Editing a minibinder against beta-microseminoprotein

The target is beta-microseminoprotein from the pig, Sus scrofa.

Target sequence: QCYFIPNQSLKPNECQDLKGVSHPLNSVWKTKDCEECTCGQNAISCCNTAAIPTGYDTNKCQKILNKKTCTYTVVEKKDPGKTCDVTGWVL

Starting binder: DAEAEARRKGDYYIVDIEFEWKGNDIPVRFILYPEDGNKWDPELPINNMEIKVDFEYDEDDDEFDFTLRVYDDDDDDDKKPKLKVKKKVKVQ

All structures and effects on binding here are a prediction model's presumably reasonable guesses, and none is measured.

1. The first design makes the edits P27S and P45T, and it comes out far ahead of the starting binder, which the prediction cannot place reliably. In binder strand 3, S27 rests against target Y3 and forms a backbone-to-backbone hydrogen bond with target F4. In strand 4, the backbone of T45 bonds to target N42. Proline has no amide hydrogen, so replacing it plausibly frees these strands to hydrogen-bond, though the two edits cannot be credited separately. This design becomes the incumbent, the base for further edits.

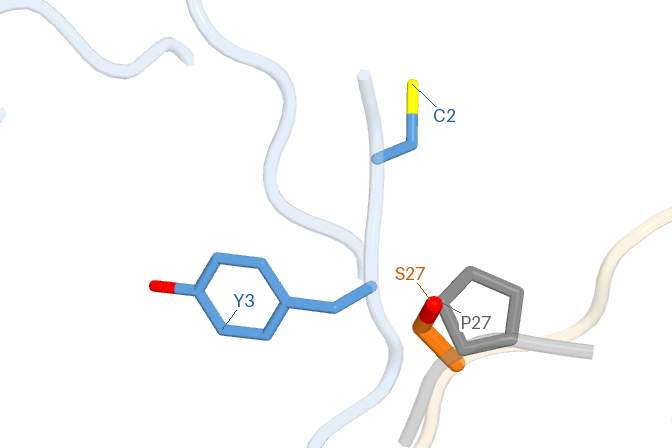
P27S beside target C2 and Y3, with the old side chain gray, the new one orange and target residues blue. In every panel, a dashed line is a polar contact in that particular model; the discussion ignores those that don't recur across predictions.

2. With F30V, I46D and N47I, the binder is expected to be far weaker, and the edits are dropped. In the incumbent, F30 lies against target P6 and I46 against target F4, which loop residue N47 only grazes. Now no reliable pose emerges. Shrinking one hydrophobic side chain and putting a charge beside a phenyl ring are both likely costs, but neither is tested alone.

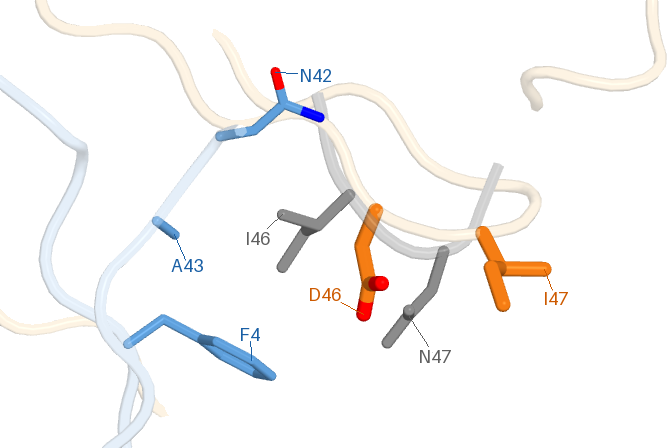
I46D and N47I with target F4, N42 and A43.

3. S27M and T45S are predicted to be tolerated, with no real gain, so the incumbent stays. M27 keeps the contact with target Y3 and the backbone pairing with target F4, while S45 still bonds to target N42. Binder I31 adds a backbone hydrogen bond to target Q8, to no evident benefit. The bonds at 27 and 45 use the main chain, which probably explains why these side chains can be exchanged.

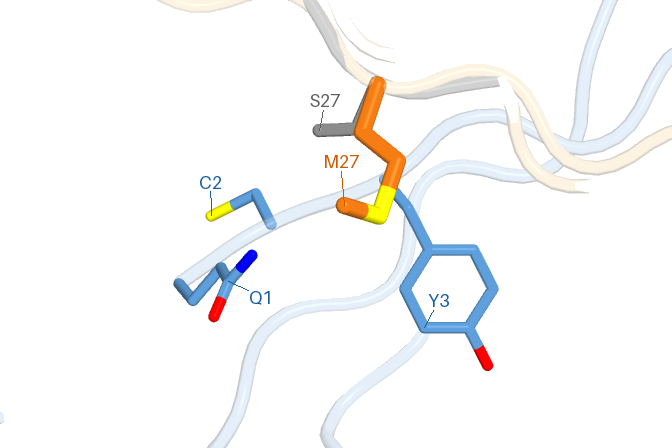
S27M next to target Q1, C2 and Y3.

4. Next come E43S, L44I and D61K, and the modelled interface deteriorates sharply, leaving the incumbent in place. In strand 4, L44 touches target P6 and N42, whereas I44 reaches only P6. Binder positions 43 and 61 have no consistent target contact before or after. That small difference does not explain so large a drop, and the responsible edit is unclear.

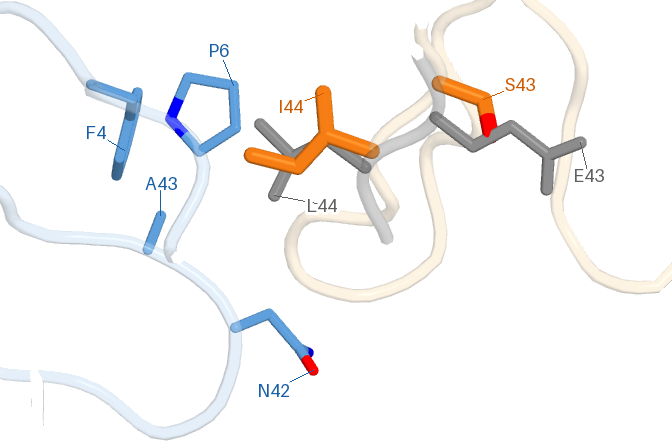
L44I and E43S with target F4, P6, N42 and A43.

5. The combination of S27V, I31W and I46W comes out far behind in the prediction and is discarded. The incumbent's residues meet target Y3, L18 and F4 respectively, but the edited binder has no dependable placement. The tryptophans may be too bulky for this site, although the blame cannot be assigned to any one edit.

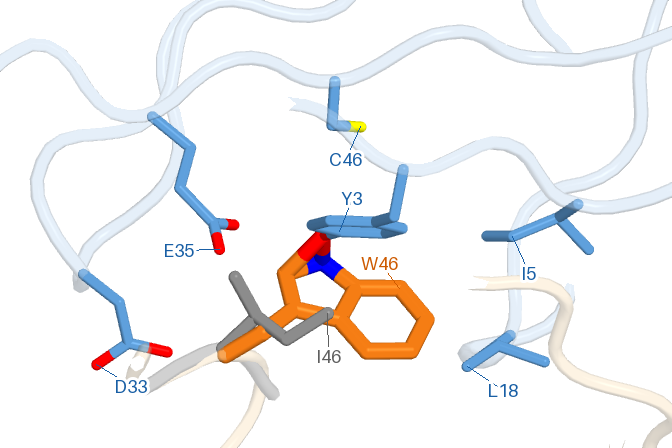
I46W, with the old binder laid onto the new pose, near target Y3, I5, L18, D33, E35 and C46.

6. I31R on its own is predicted to be damaging, and it is not kept. In strand 3, I31 makes a simple hydrophobic contact with target L18. R31 lies along target Q16 and L18 and hydrogen-bonds to target Q8, Q16 and the backbone of D17 and L18. Binder Y12 and R29 also gain contacts with target L18. The added contacts do not account for the result; perhaps they fail to repay the cost of desolvating and ordering a long, charged side chain.

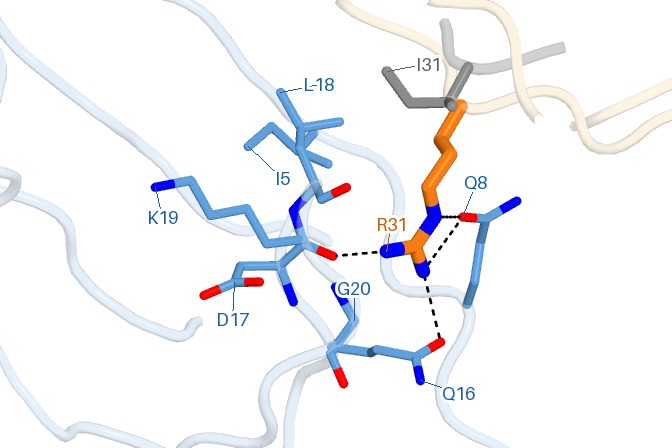
I31R among target I5, Q8, Q16, D17 and L18.

7. I31P, at the same position, is predicted to be advantageous and joins the incumbent. P31 still touches target L18, and binder R29 now reaches that leucine too, while binder V28 loses contact with target P6. Proline offers a compact, nonpolar surface and restricts the backbone, which may suit this spot better than either isoleucine or arginine.

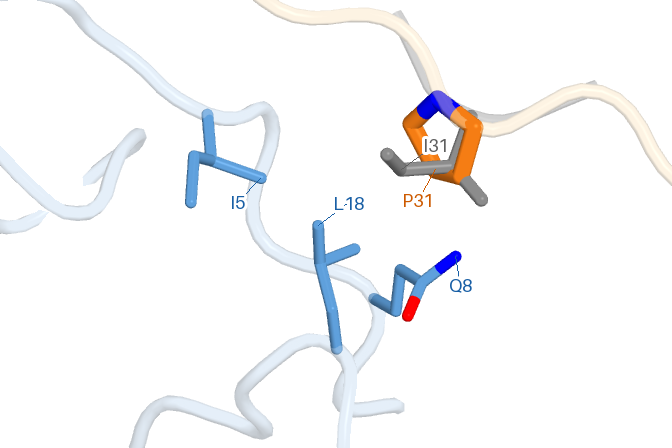
I31P with target I5, Q8 and L18.

8. P42I, E43S and L44V leave the prediction about level, so they are not carried forward. Binder positions 42 and 43 make no lasting target contact, and V44 keeps target P6 but loses N42. Binder I26, V28 and I46 pick up target F4, P6 and A43 respectively, while R29 lets go of target L18. Design 4 also has E43S and loses the N42 contact, so neither feature seems sufficient to explain its decline.

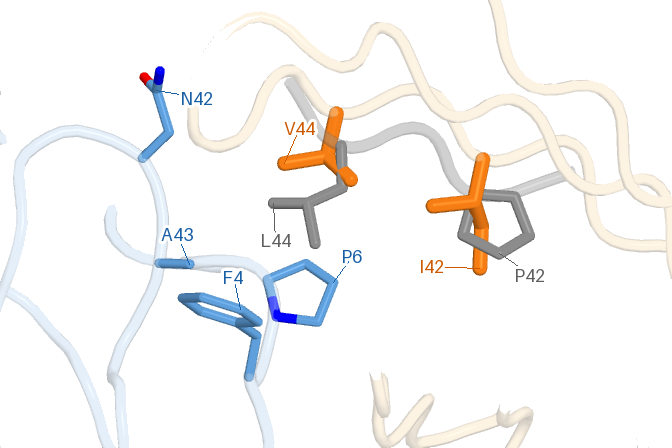
L44V and P42I near target F4, P6, N42 and A43.

9. With E56Y in strand 5, expected binding is essentially unchanged, and the incumbent stands. Neither glutamate nor tyrosine steadily engages the target, which probably explains the indifference. Elsewhere, binder V28 regains target P6, R29 loses target L18, and Y33 loses its hydrogen bond to target Q8.

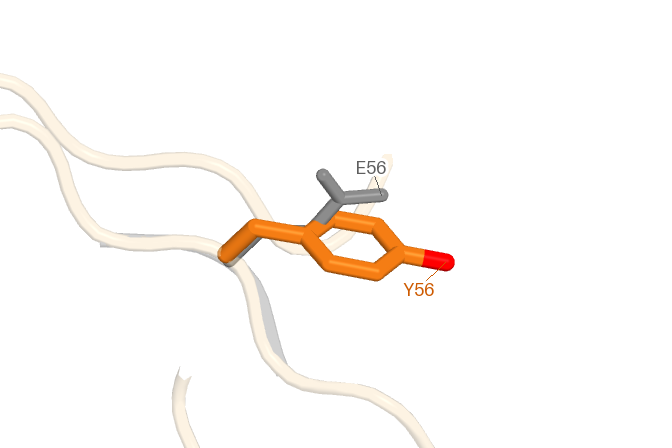
E56Y, with no target residue close enough to be drawn.

10. S27D and T45S come out roughly even with the incumbent in the prediction and are not adopted. D27 preserves the contacts with target Y3 and F4, and S45 the bond to target N42. Binder I26 and V28 gain contact with target F4, V28 also meets target P6, and R29 loses target L18. Even a negative charge is accommodated at 27, consistent with backbone pairing being its main job.

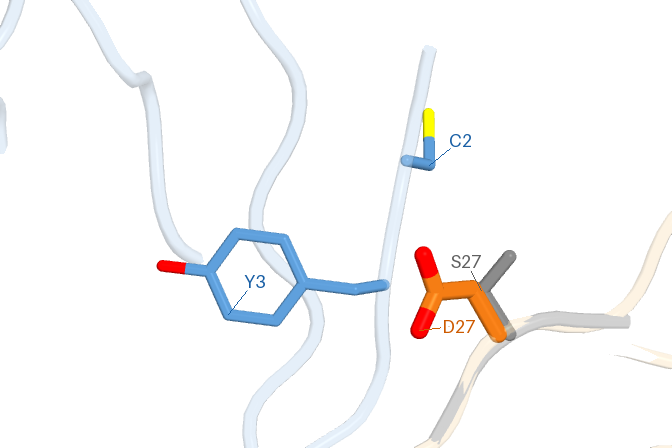
S27D beside target C2 and Y3.

11. With S27I, L44V and K79D, the modelled interface improves slightly, and all three enter the incumbent. I27 retains target Y3 and the pairing with F4, and extends to target Q1. V44 touches both target P6 and N42 here, while loop position 79 has no steady contact either way. Binder I26, V28 and I46 gain target F4, P6 and A43 respectively. Isoleucine and valine favor strand geometry and may tighten the packing, but this design does not separate their contributions.

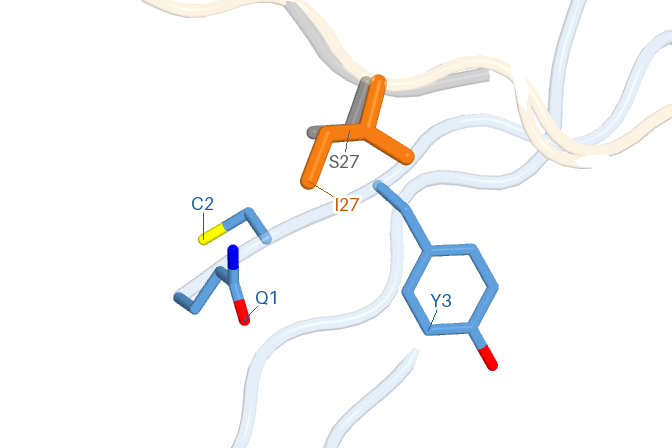
S27I alongside target Q1, C2 and Y3.

12. V28F, R29Y and P31H, all in strand 3, give what is expected to be a much weaker binder, so the incumbent remains. Before the edits, V28 meets target P6 and P31 meets target L18. R29 hydrogen-bonds to target Y3, lies against Y3 and L18, and pairs with the F4 backbone. Afterward the binder adopts a different pose, with these positions contacting target W89, V90 and L91 at the C-terminus. The larger rings may fit the original site poorly, or the loss of arginine may matter most.

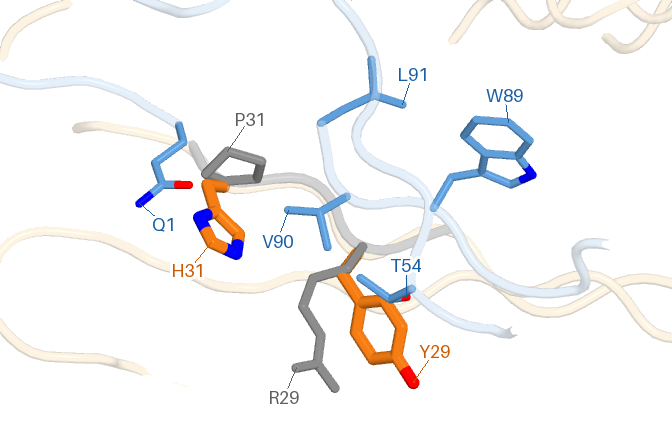
R29Y and P31H, with the old binder laid onto the new pose, near target Q1, T54, W89, V90 and L91.

13. The reversion V44L falls slightly behind in the prediction, and valine is retained. L44 touches target A43 as well as P6 and N42, but binder V28, R29 and I46 lose target P6, L18 and A43 respectively. This single edit isolates a small advantage for valine in this background, possibly because its smaller size lets neighboring residues settle against the target.

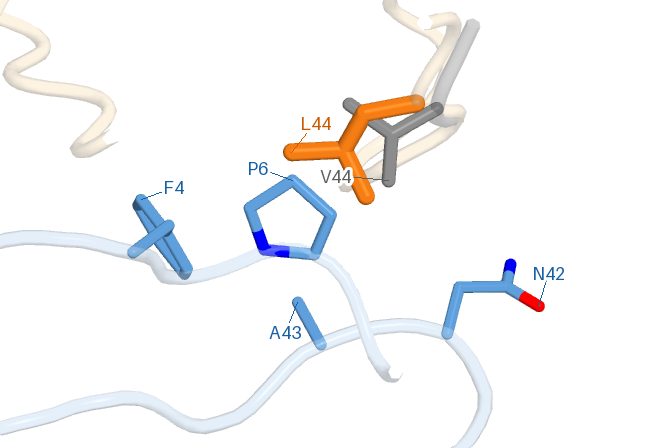
V44L with target F4, P6, N42 and A43.

14. The loop edit Y33N is predicted to be tolerated but no better, and it is not kept. Y33 both leans on and hydrogen-bonds to target Q8, whereas N33 has no consistent contact. Binder R29 meanwhile trades target L18 for I5. The tyrosine's interaction with Q8 therefore looks dispensable.

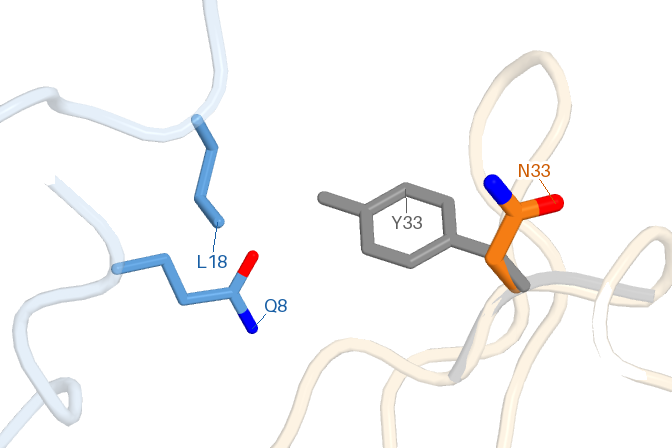
Y33N near target Q8 and L18.

The best design overall is design 11, which carries P27I, I31P, L44V, P45T and K79D relative to the start. Its interface is confidently modelled, and it is expected to be a far stronger binder than the starting sequence.

Final binder: DAEAEARRKGDYYIVDIEFEWKGNDIIVRFPLYPEDGNKWDPEVTINNMEIKVDFEYDEDDDEFDFTLRVYDDDDDDDDKPKLKVKKKVKVQ

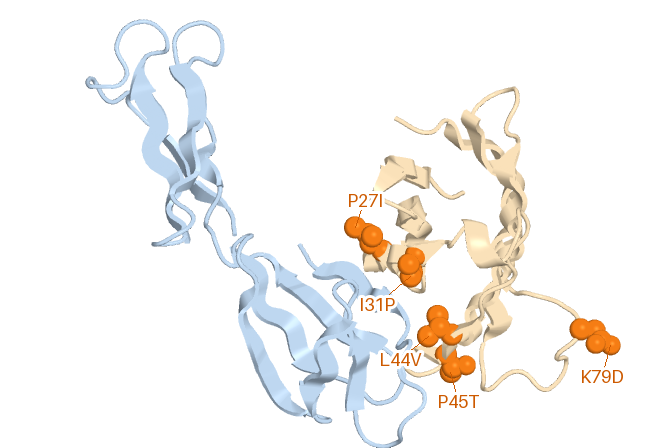
The whole final complex, with the target pale blue, the binder pale orange and side chains that differ from the start as orange spheres.

For this target, the predictions favor a binder strand that pairs with the target's N-terminal strand, with binder positions 27 and 29 bonding to the backbone of target F4. Position 27 accepts serine, methionine or aspartate, with isoleucine perhaps slightly preferable, and position 45 accepts threonine or serine for its backbone bond to target N42. Arginine at 29 engages target Y3. Around this pairing, the favored design uses hydrophobic side chains: I26 and I46 on target F4, and V28, F30 and a small V44 on target P6. Against target L18, proline at 31 is favored over isoleucine, and arginine is disfavored despite its extra hydrogen bonds. Binder positions 33 and 56 appear to matter little.

The predictions argue against keeping the prolines at 27 and 45. They also suggest caution with a charge at 46, a smaller residue at 30, and bulky aromatic rings at 28, 29, 31 or 46, although these warnings all come from edits made in combination.